Interviewer: The target is a bacterial PTS EIIA type-2 domain-containing protein, and the binder is a 65-residue minibinder.

The target sequence is: MHLSSLIKKELVLLELKAQNKEEVIREMAELISKDKRIKDKDRLIQAMFEREELGTTGIGNGLAIPHARTDAVKDIVIAFAKSKEGADFESMDKKPANLFFMVVGPQEKNKEYLRVMSILARLFSKEENRQTLMRATTPKEIIKSVAKMEEEENLG

The starting binder is: SYLEEYRTLKAKIPGFAYVEDVYDNFVEAVGGDEEKVNAFTDFAEKFIVLVLGRFLEVDEILRNQ

Predicted structure:
Amino acid sequence: MHLSSLIKKELVLLELKAQNKEEVIREMAELISKDKRIKDKDRLIQAMFEREELGTTGIGNGLAIPHARTDAVKDIVIAFAKSKEGADFESMDKKPANLFFMVVGPQEKNKEYLRVMSILARLFSKEENRQTLMRATTPKEIIKSVAKMEEEENLG
Amino acid sequence: SYLEEYRTLKAKIPGFAYVEDVYDNFVEAVGGDEEKVNAFTDFAEKFIVLVLGRFLEVDEILRNQ
């Protein structure tokens, strides 16, 4: 499975406007709902907030990976967003978040969902990879960079 | 070097490297019980996030050296 093949260019937002956790989740839910595999945007938003209540998905060092498993989606879908200014995502290090991966999937795809989460963690634990995405200026460049990162990690 | 060893460890900690094998073994152990598999998945996804946060915290400490 290739993470880069799961990221569709129409689900890449280079200028997230949100300034806080609620706004990030809502703006990214609008983005990811462009994909027809999202069956119910409002239920997706509810699932995202329910997950955040269990503990922030703002990792730190500018990274956040908001995620949820819900029957409001039919398949694993990923949206990517970037914020130059950063948003207060209530991150573990109490600093703004700039890179956001929203990961959603149905409960019958638990293994694939966990694989996506683990790949994101491995790739973006590296500062170099986070900075590469911060510099990217097109959706195509985002996807190409992720593909290269996966190849370098022998994930592809 | 110490930094190379740290980076190797970070890449191989079970939350990042072995989640699929752990998942398959758990599913077999519980006979495919959906409620238990979902509970494990809930735990695993939170574990991945928490471990990543700790590695980034250590990275920040090391960057300030």

What does the site look like?

Designer: Two binder helices lie against a mostly helical surface. The target offers a nonpolar stretch, including Ile59, Leu114, Met117 and Ala121, bordered by positive residues such as Arg51, Arg69, Lys111 and Arg115. All the structures and binding changes here are computed predictions, not experimental observations.

Interviewer: Each trial is compared with the parent sequence, the best design up to that point. Is L52I predicted to improve binding?

Designer: No, it is a predicted regression. Like leucine, isoleucine at binder position 52 rests against the target's Ile59, Ala121 and Ser125, but the binder's Val49 and Leu56 lose contact with Ile59. Branching closer to the backbone may disturb how the neighboring side chains fit.

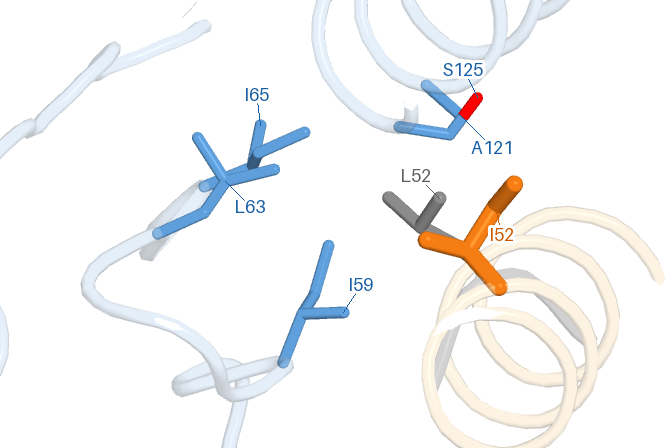
L52I near target Ile59, Ala121 and Ser125, with the old side chain gray, the new one orange and target residues blue. Only one of the repeated predictions is pictured each time, with dashes for its possible hydrogen bonds; the text counts only contacts that most of the models share.

Interviewer: Suppose I'm deciding whether to order D24R. Should it bind better or worse?

Designer: Worse; predicted binding drops. Asp24, on the binder's first helix, forms a salt bridge with the target's Lys111. Arginine finds no lasting partner, plausibly because it brings a positive charge to a positive patch.

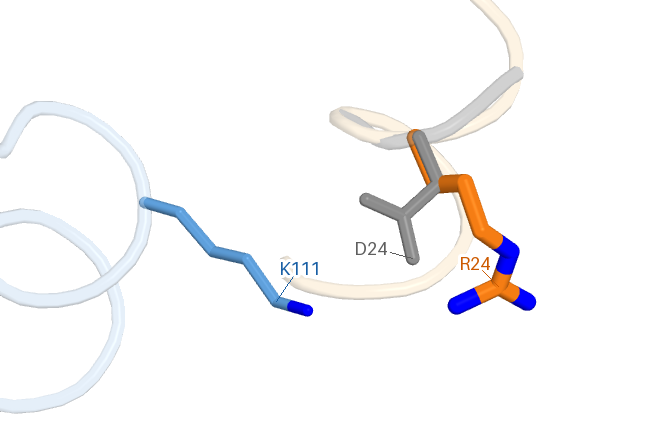
D24R beside target Lys111.

Interviewer: Hypothetically, what would F16H/E20R/R54V do?

Designer: Predicted binding is far worse, and the model cannot place the binder reliably. In the parent sequence, Phe16 touches target Ala121, Glu20 pairs with target Arg115, and Arg54 only grazes target Met92. Reversing the charge at position 20 is a reasonable suspect, but the substitutions come together, so none can be singled out.

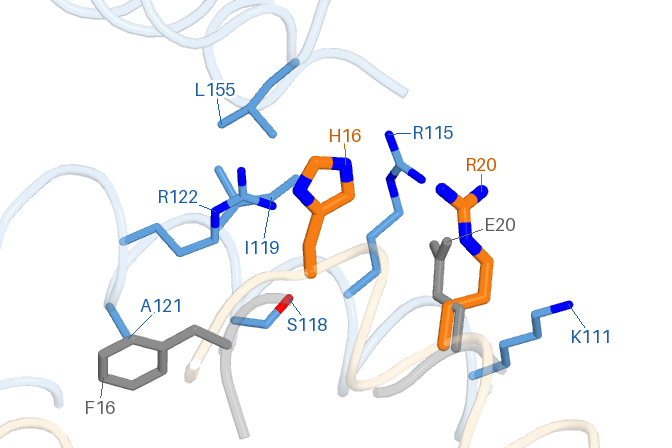
F16H and E20R laid onto the earlier design's pose, near target Lys111, Arg115, Ala121 and Arg122.

Interviewer: Should I prioritize L50M?

Designer: There is no particular reason to; predicted binding is about the same. Leucine and methionine at this position on the second helix both just brush the target's Met92, so the swap probably has little to change.

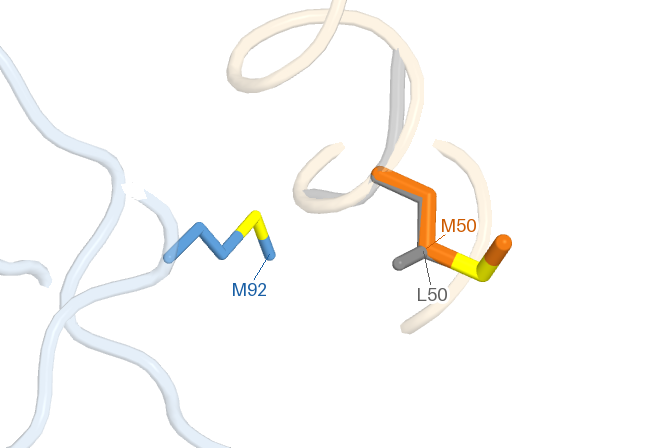
L50M beside target Met92.

Interviewer: Imagine a binder differing from the parent sequence only by F16W/Y23R/L56A. How would its affinity compare?

Designer: It is predicted to be lower. Trp16 adds contact with target Arg122. Arg23 hydrogen-bonds to target Asn110 but puts a like charge near Lys111, and the binder's Asn38 and Thr41 lose their own bonds to Asn110. Ala56 gives up leucine's contacts with target Ile59, Asn61 and Ser125 and touches Gly60 instead. Repulsion and lost packing could both contribute.

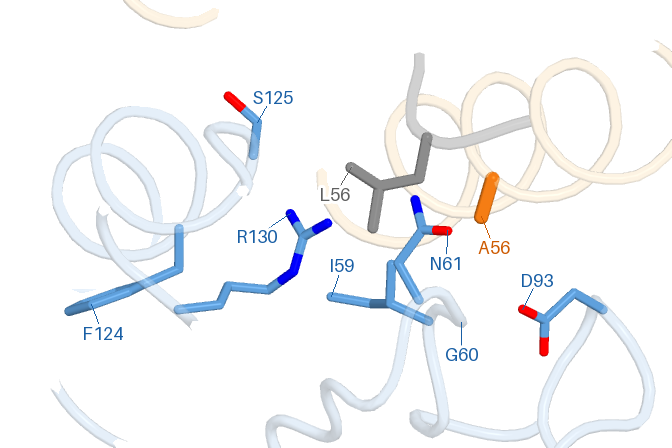
L56A near target Ile59, Gly60, Asn61 and Ser125.

Interviewer: Good or bad for binding: E20L/D24N/R63F?

Designer: Bad, by prediction. Leu20 lies against target Leu114 and Arg115, and Asn24 hydrogen-bonds to target Lys111, but neither can keep the salt bridge its acidic predecessor makes. Phe63 loses arginine's faint contact with target Asn61 and Glu127. The result fits a preference for acids on this part of the first helix, without isolating it.

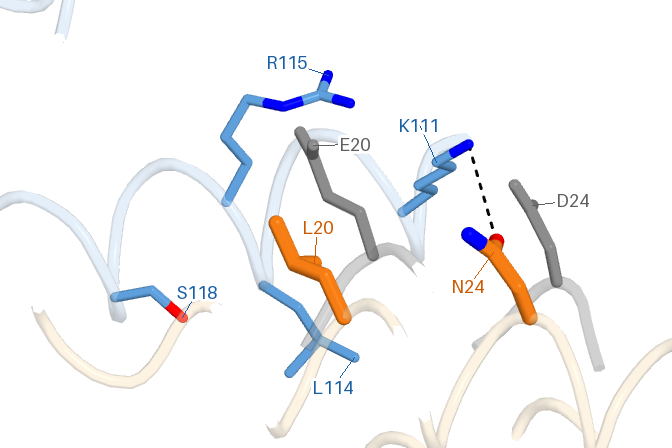
E20L and D24N near target Lys111, Leu114, Arg115 and Ser118.

Interviewer: Does F16Q represent an improvement?

Designer: No, predicted binding is neither better nor worse. The binder's Gln16 trades phenylalanine's contact with target Ala121 for contacts with Arg115 and Ile119. An aromatic ring appears dispensable here, and the parent sequence stays as it is.

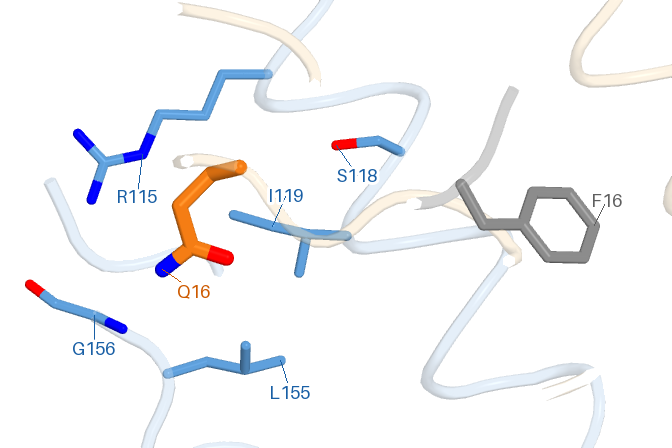
F16Q, with the old binder laid onto the new pose, near target Arg115, Ser118 and Ile119.

Interviewer: If I order T41Y, should I expect better or worse binding?

Designer: Much worse in the prediction, with no dependable binding arrangement. Thr41, on the binder's second helix, nestles among the target's Arg69, Asn110 and Leu114 and hydrogen-bonds to Asn110. Tyrosine is probably too large for that space.

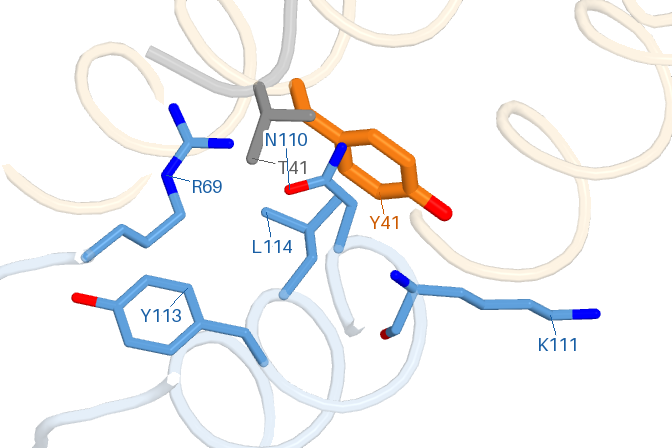
T41Y among target Arg69, Asn110, Tyr113 and Leu114.

Interviewer: Would L52E make the binder worse or better?

Designer: Far worse, the model predicts, and again it finds no convincing placement. The binder's Leu52 covers a largely nonpolar spot formed by target Ile59, Ala121 and Ser125. Burying a carboxylate there would likely cost its hydration with little in return.

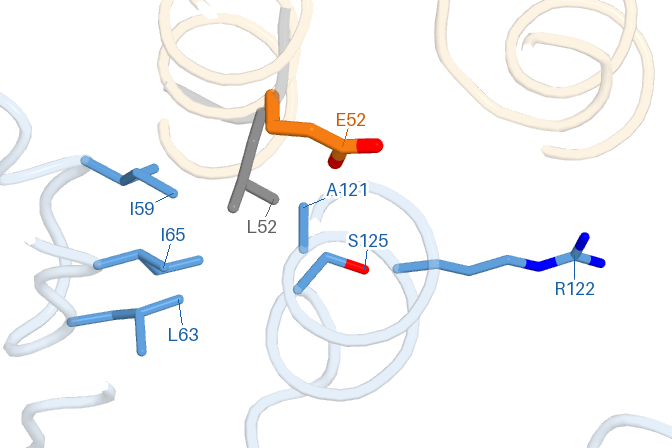
L52E near target Ile59, Leu63, Ala121 and Ser125.

Interviewer: Does A17E/N38W/V49S deserve priority?

Designer: No, deprioritize it; predicted binding falls. Binder position 17 makes no stable contact as either residue. Trp38 reaches target Gln107 but loses asparagine's hydrogen bond to Asn110, and the binder's Thr41 loses its bond there too. Ser49 only skims target Ile59, where valine makes solid contact. Either the polar or the nonpolar loss could be responsible.

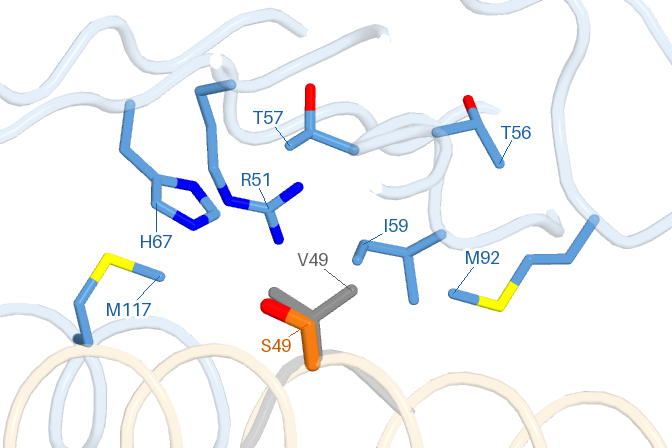
V49S near target Arg51, Ile59, His67, Met92 and Met117.

Interviewer: Picture a version with only L56F. How does its affinity compare?

Designer: Predicted affinity is much higher. Phe56, late in the binder's second helix, keeps leucine's contacts with target Ile59, Asn61 and Ser125 and extends to Gly60, Leu63 and Arg130. The broad ring seems to fill a hollow between the target's loop and helices that leucine only partly occupies. This becomes the parent sequence.

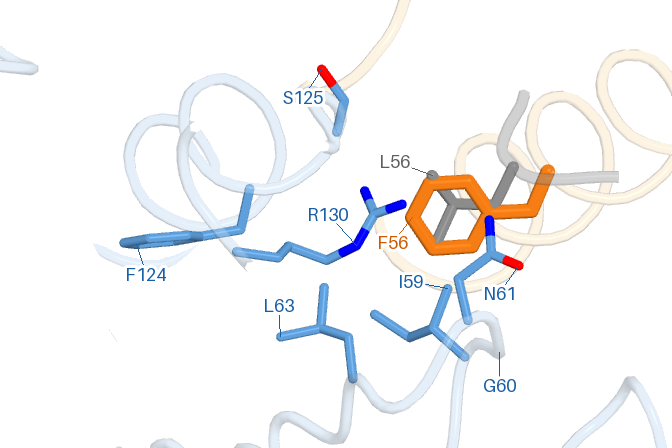
L56F among target Ile59, Gly60, Asn61, Leu63, Ser125 and Arg130.

Interviewer: Is V49L/F56Y/E60P good or bad?

Designer: Very bad for predicted binding. Leu49 adds contact with target His67, but Tyr56 retains only a glancing touch on target Asn61, and Pro60 loses glutamate's slight contact with target Lys95. The whole binder shifts, breaking its Glu20 salt bridge to target Arg115. The added hydroxyl may not fit the hollow, or proline may distort the helix; this trial cannot separate the causes.

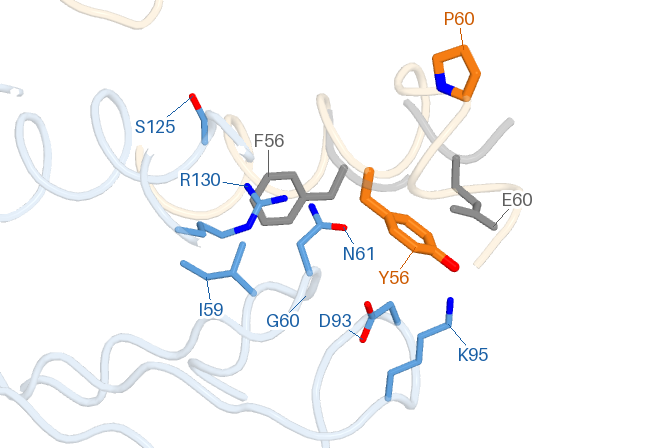
F56Y and E60P near target Ile59, Asn61, Lys95, Ser125 and Arg130.

Interviewer: Is K12T an improvement?

Designer: Yes, a large predicted improvement, and it joins the parent sequence. Neither lysine nor threonine at binder position 12 keeps contact with the target, so direct contacts don't explain it. Nearby, the binder's Ile13 now meets target Arg122 and Ser125, and Phe16 meets Ser118. The first helix may be settling differently against the target.

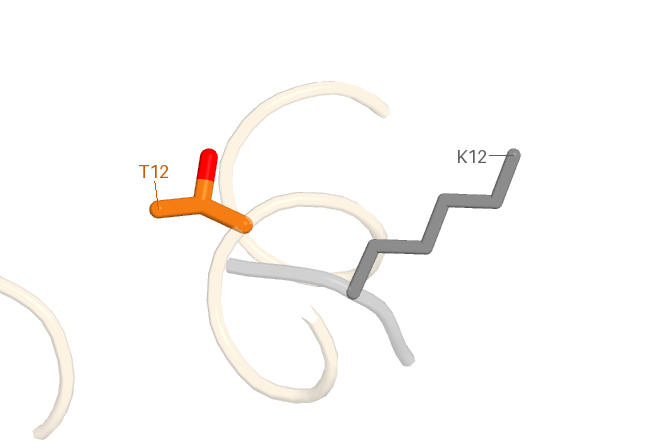
K12T, with the old binder laid onto the new pose and no target residue close enough to draw.

Interviewer: Before I order P14K/V19I/R63K, is it expected to bind better or worse?

Designer: Better; predicted binding improves, and all three substitutions carry forward. Lys14, like proline, only grazes target Arg122. Ile19 keeps valine's contact with target Leu114 and adds Ser118. Lys63 forms a salt bridge with target Glu127, which arginine lacks in the parent sequence. Meanwhile, the binder's Glu45 turns from target Arg69 and Tyr113 toward Arg51 and His67. No single substitution can take the credit.

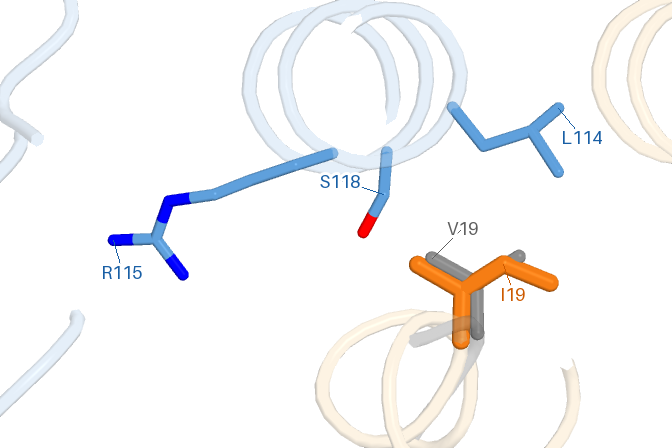
V19I near target Leu114, Arg115 and Ser118.

Interviewer: Hypothetically, would F55Y help or hurt?

Designer: Neither, according to the prediction. Both rings at binder position 55 lean on the target's Ser125, and the hydroxyl adds no evident interaction. Phenylalanine stays.

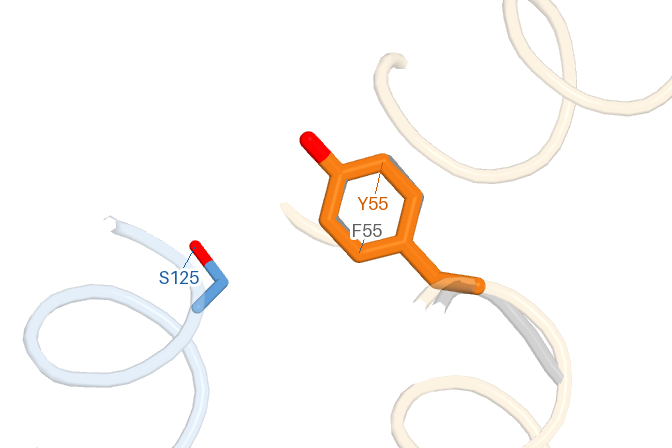
F55Y beside target Ser125.

Interviewer: Should D42M be a priority?

Designer: Not particularly; expected binding is roughly unchanged, so aspartate stays. Met42 gives up the salt bridge to target Arg69 and only brushes that residue and Leu54. However, the binder's Asn38 gains a hydrogen bond to Arg69, and Glu45 regains target Tyr113. These may compensate, or the bridge may contribute little.

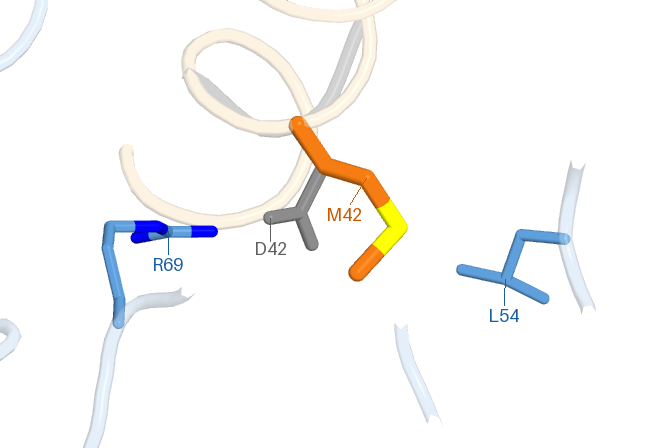
D42M near target Leu54 and Arg69.

Interviewer: Imagine changing only K63R. What happens to affinity?

Designer: Predicted affinity is comparable, and lysine stays. Arg63 keeps the salt bridge to target Glu127, and the binder's Glu60 gains one to target Lys95. Since restoring arginine costs nothing evident, the earlier combined gain probably doesn't depend on lysine here.

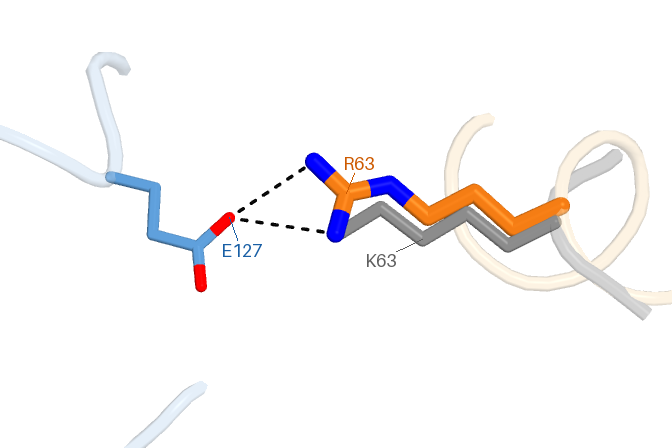
K63R beside target Glu127.

Interviewer: Which design is best overall?

Designer: The one carrying K12T/P14K/V19I/L56F/R63K. It is predicted to bind far better than the starting binder, and its interface is modelled with confidence.

Its sequence is: SYLEEYRTLKATIKGFAYIEDVYDNFVEAVGGDEEKVNAFTDFAEKFIVLVLGRFFEVDEILKNQ

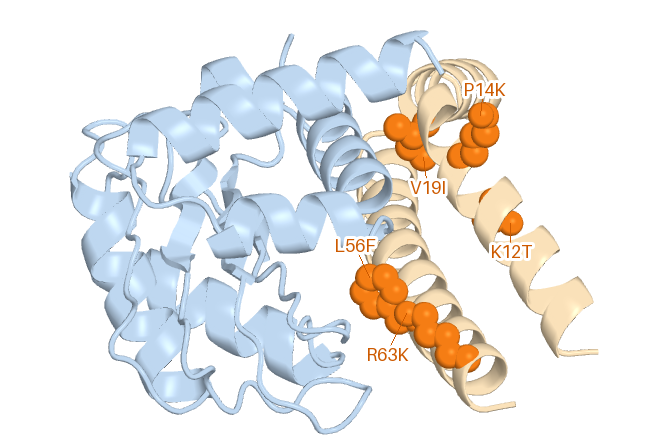
The final complex, with the target pale blue, the binder pale orange and side chains that differ from the start as orange spheres.

Interviewer: So what does this target want from a binder?

Designer: On the binder's second helix, the predictions favor leucine at 52 against target Ile59 and Ala121, phenylalanine at 56 in the neighboring hollow, and a small hydrogen-bonding threonine at 41 beside target Asn110. On the first helix, they favor an acid at 24 facing target Lys111, and probably another at 20 facing Arg115. Threonine at 12 helps, apparently indirectly, with the binder's Ile13 and Ile19 lying against the target in the best design. Positions 16, 42, 50, 55 and 63 each tolerate at least one alternative.

The predictions argue against positive charge facing the target's Lys111, a bulky ring at binder position 41, and either an acid or isoleucine at 52. Alanine or tyrosine at 56 and proline at 60 also call for caution, though each appears only alongside other substitutions.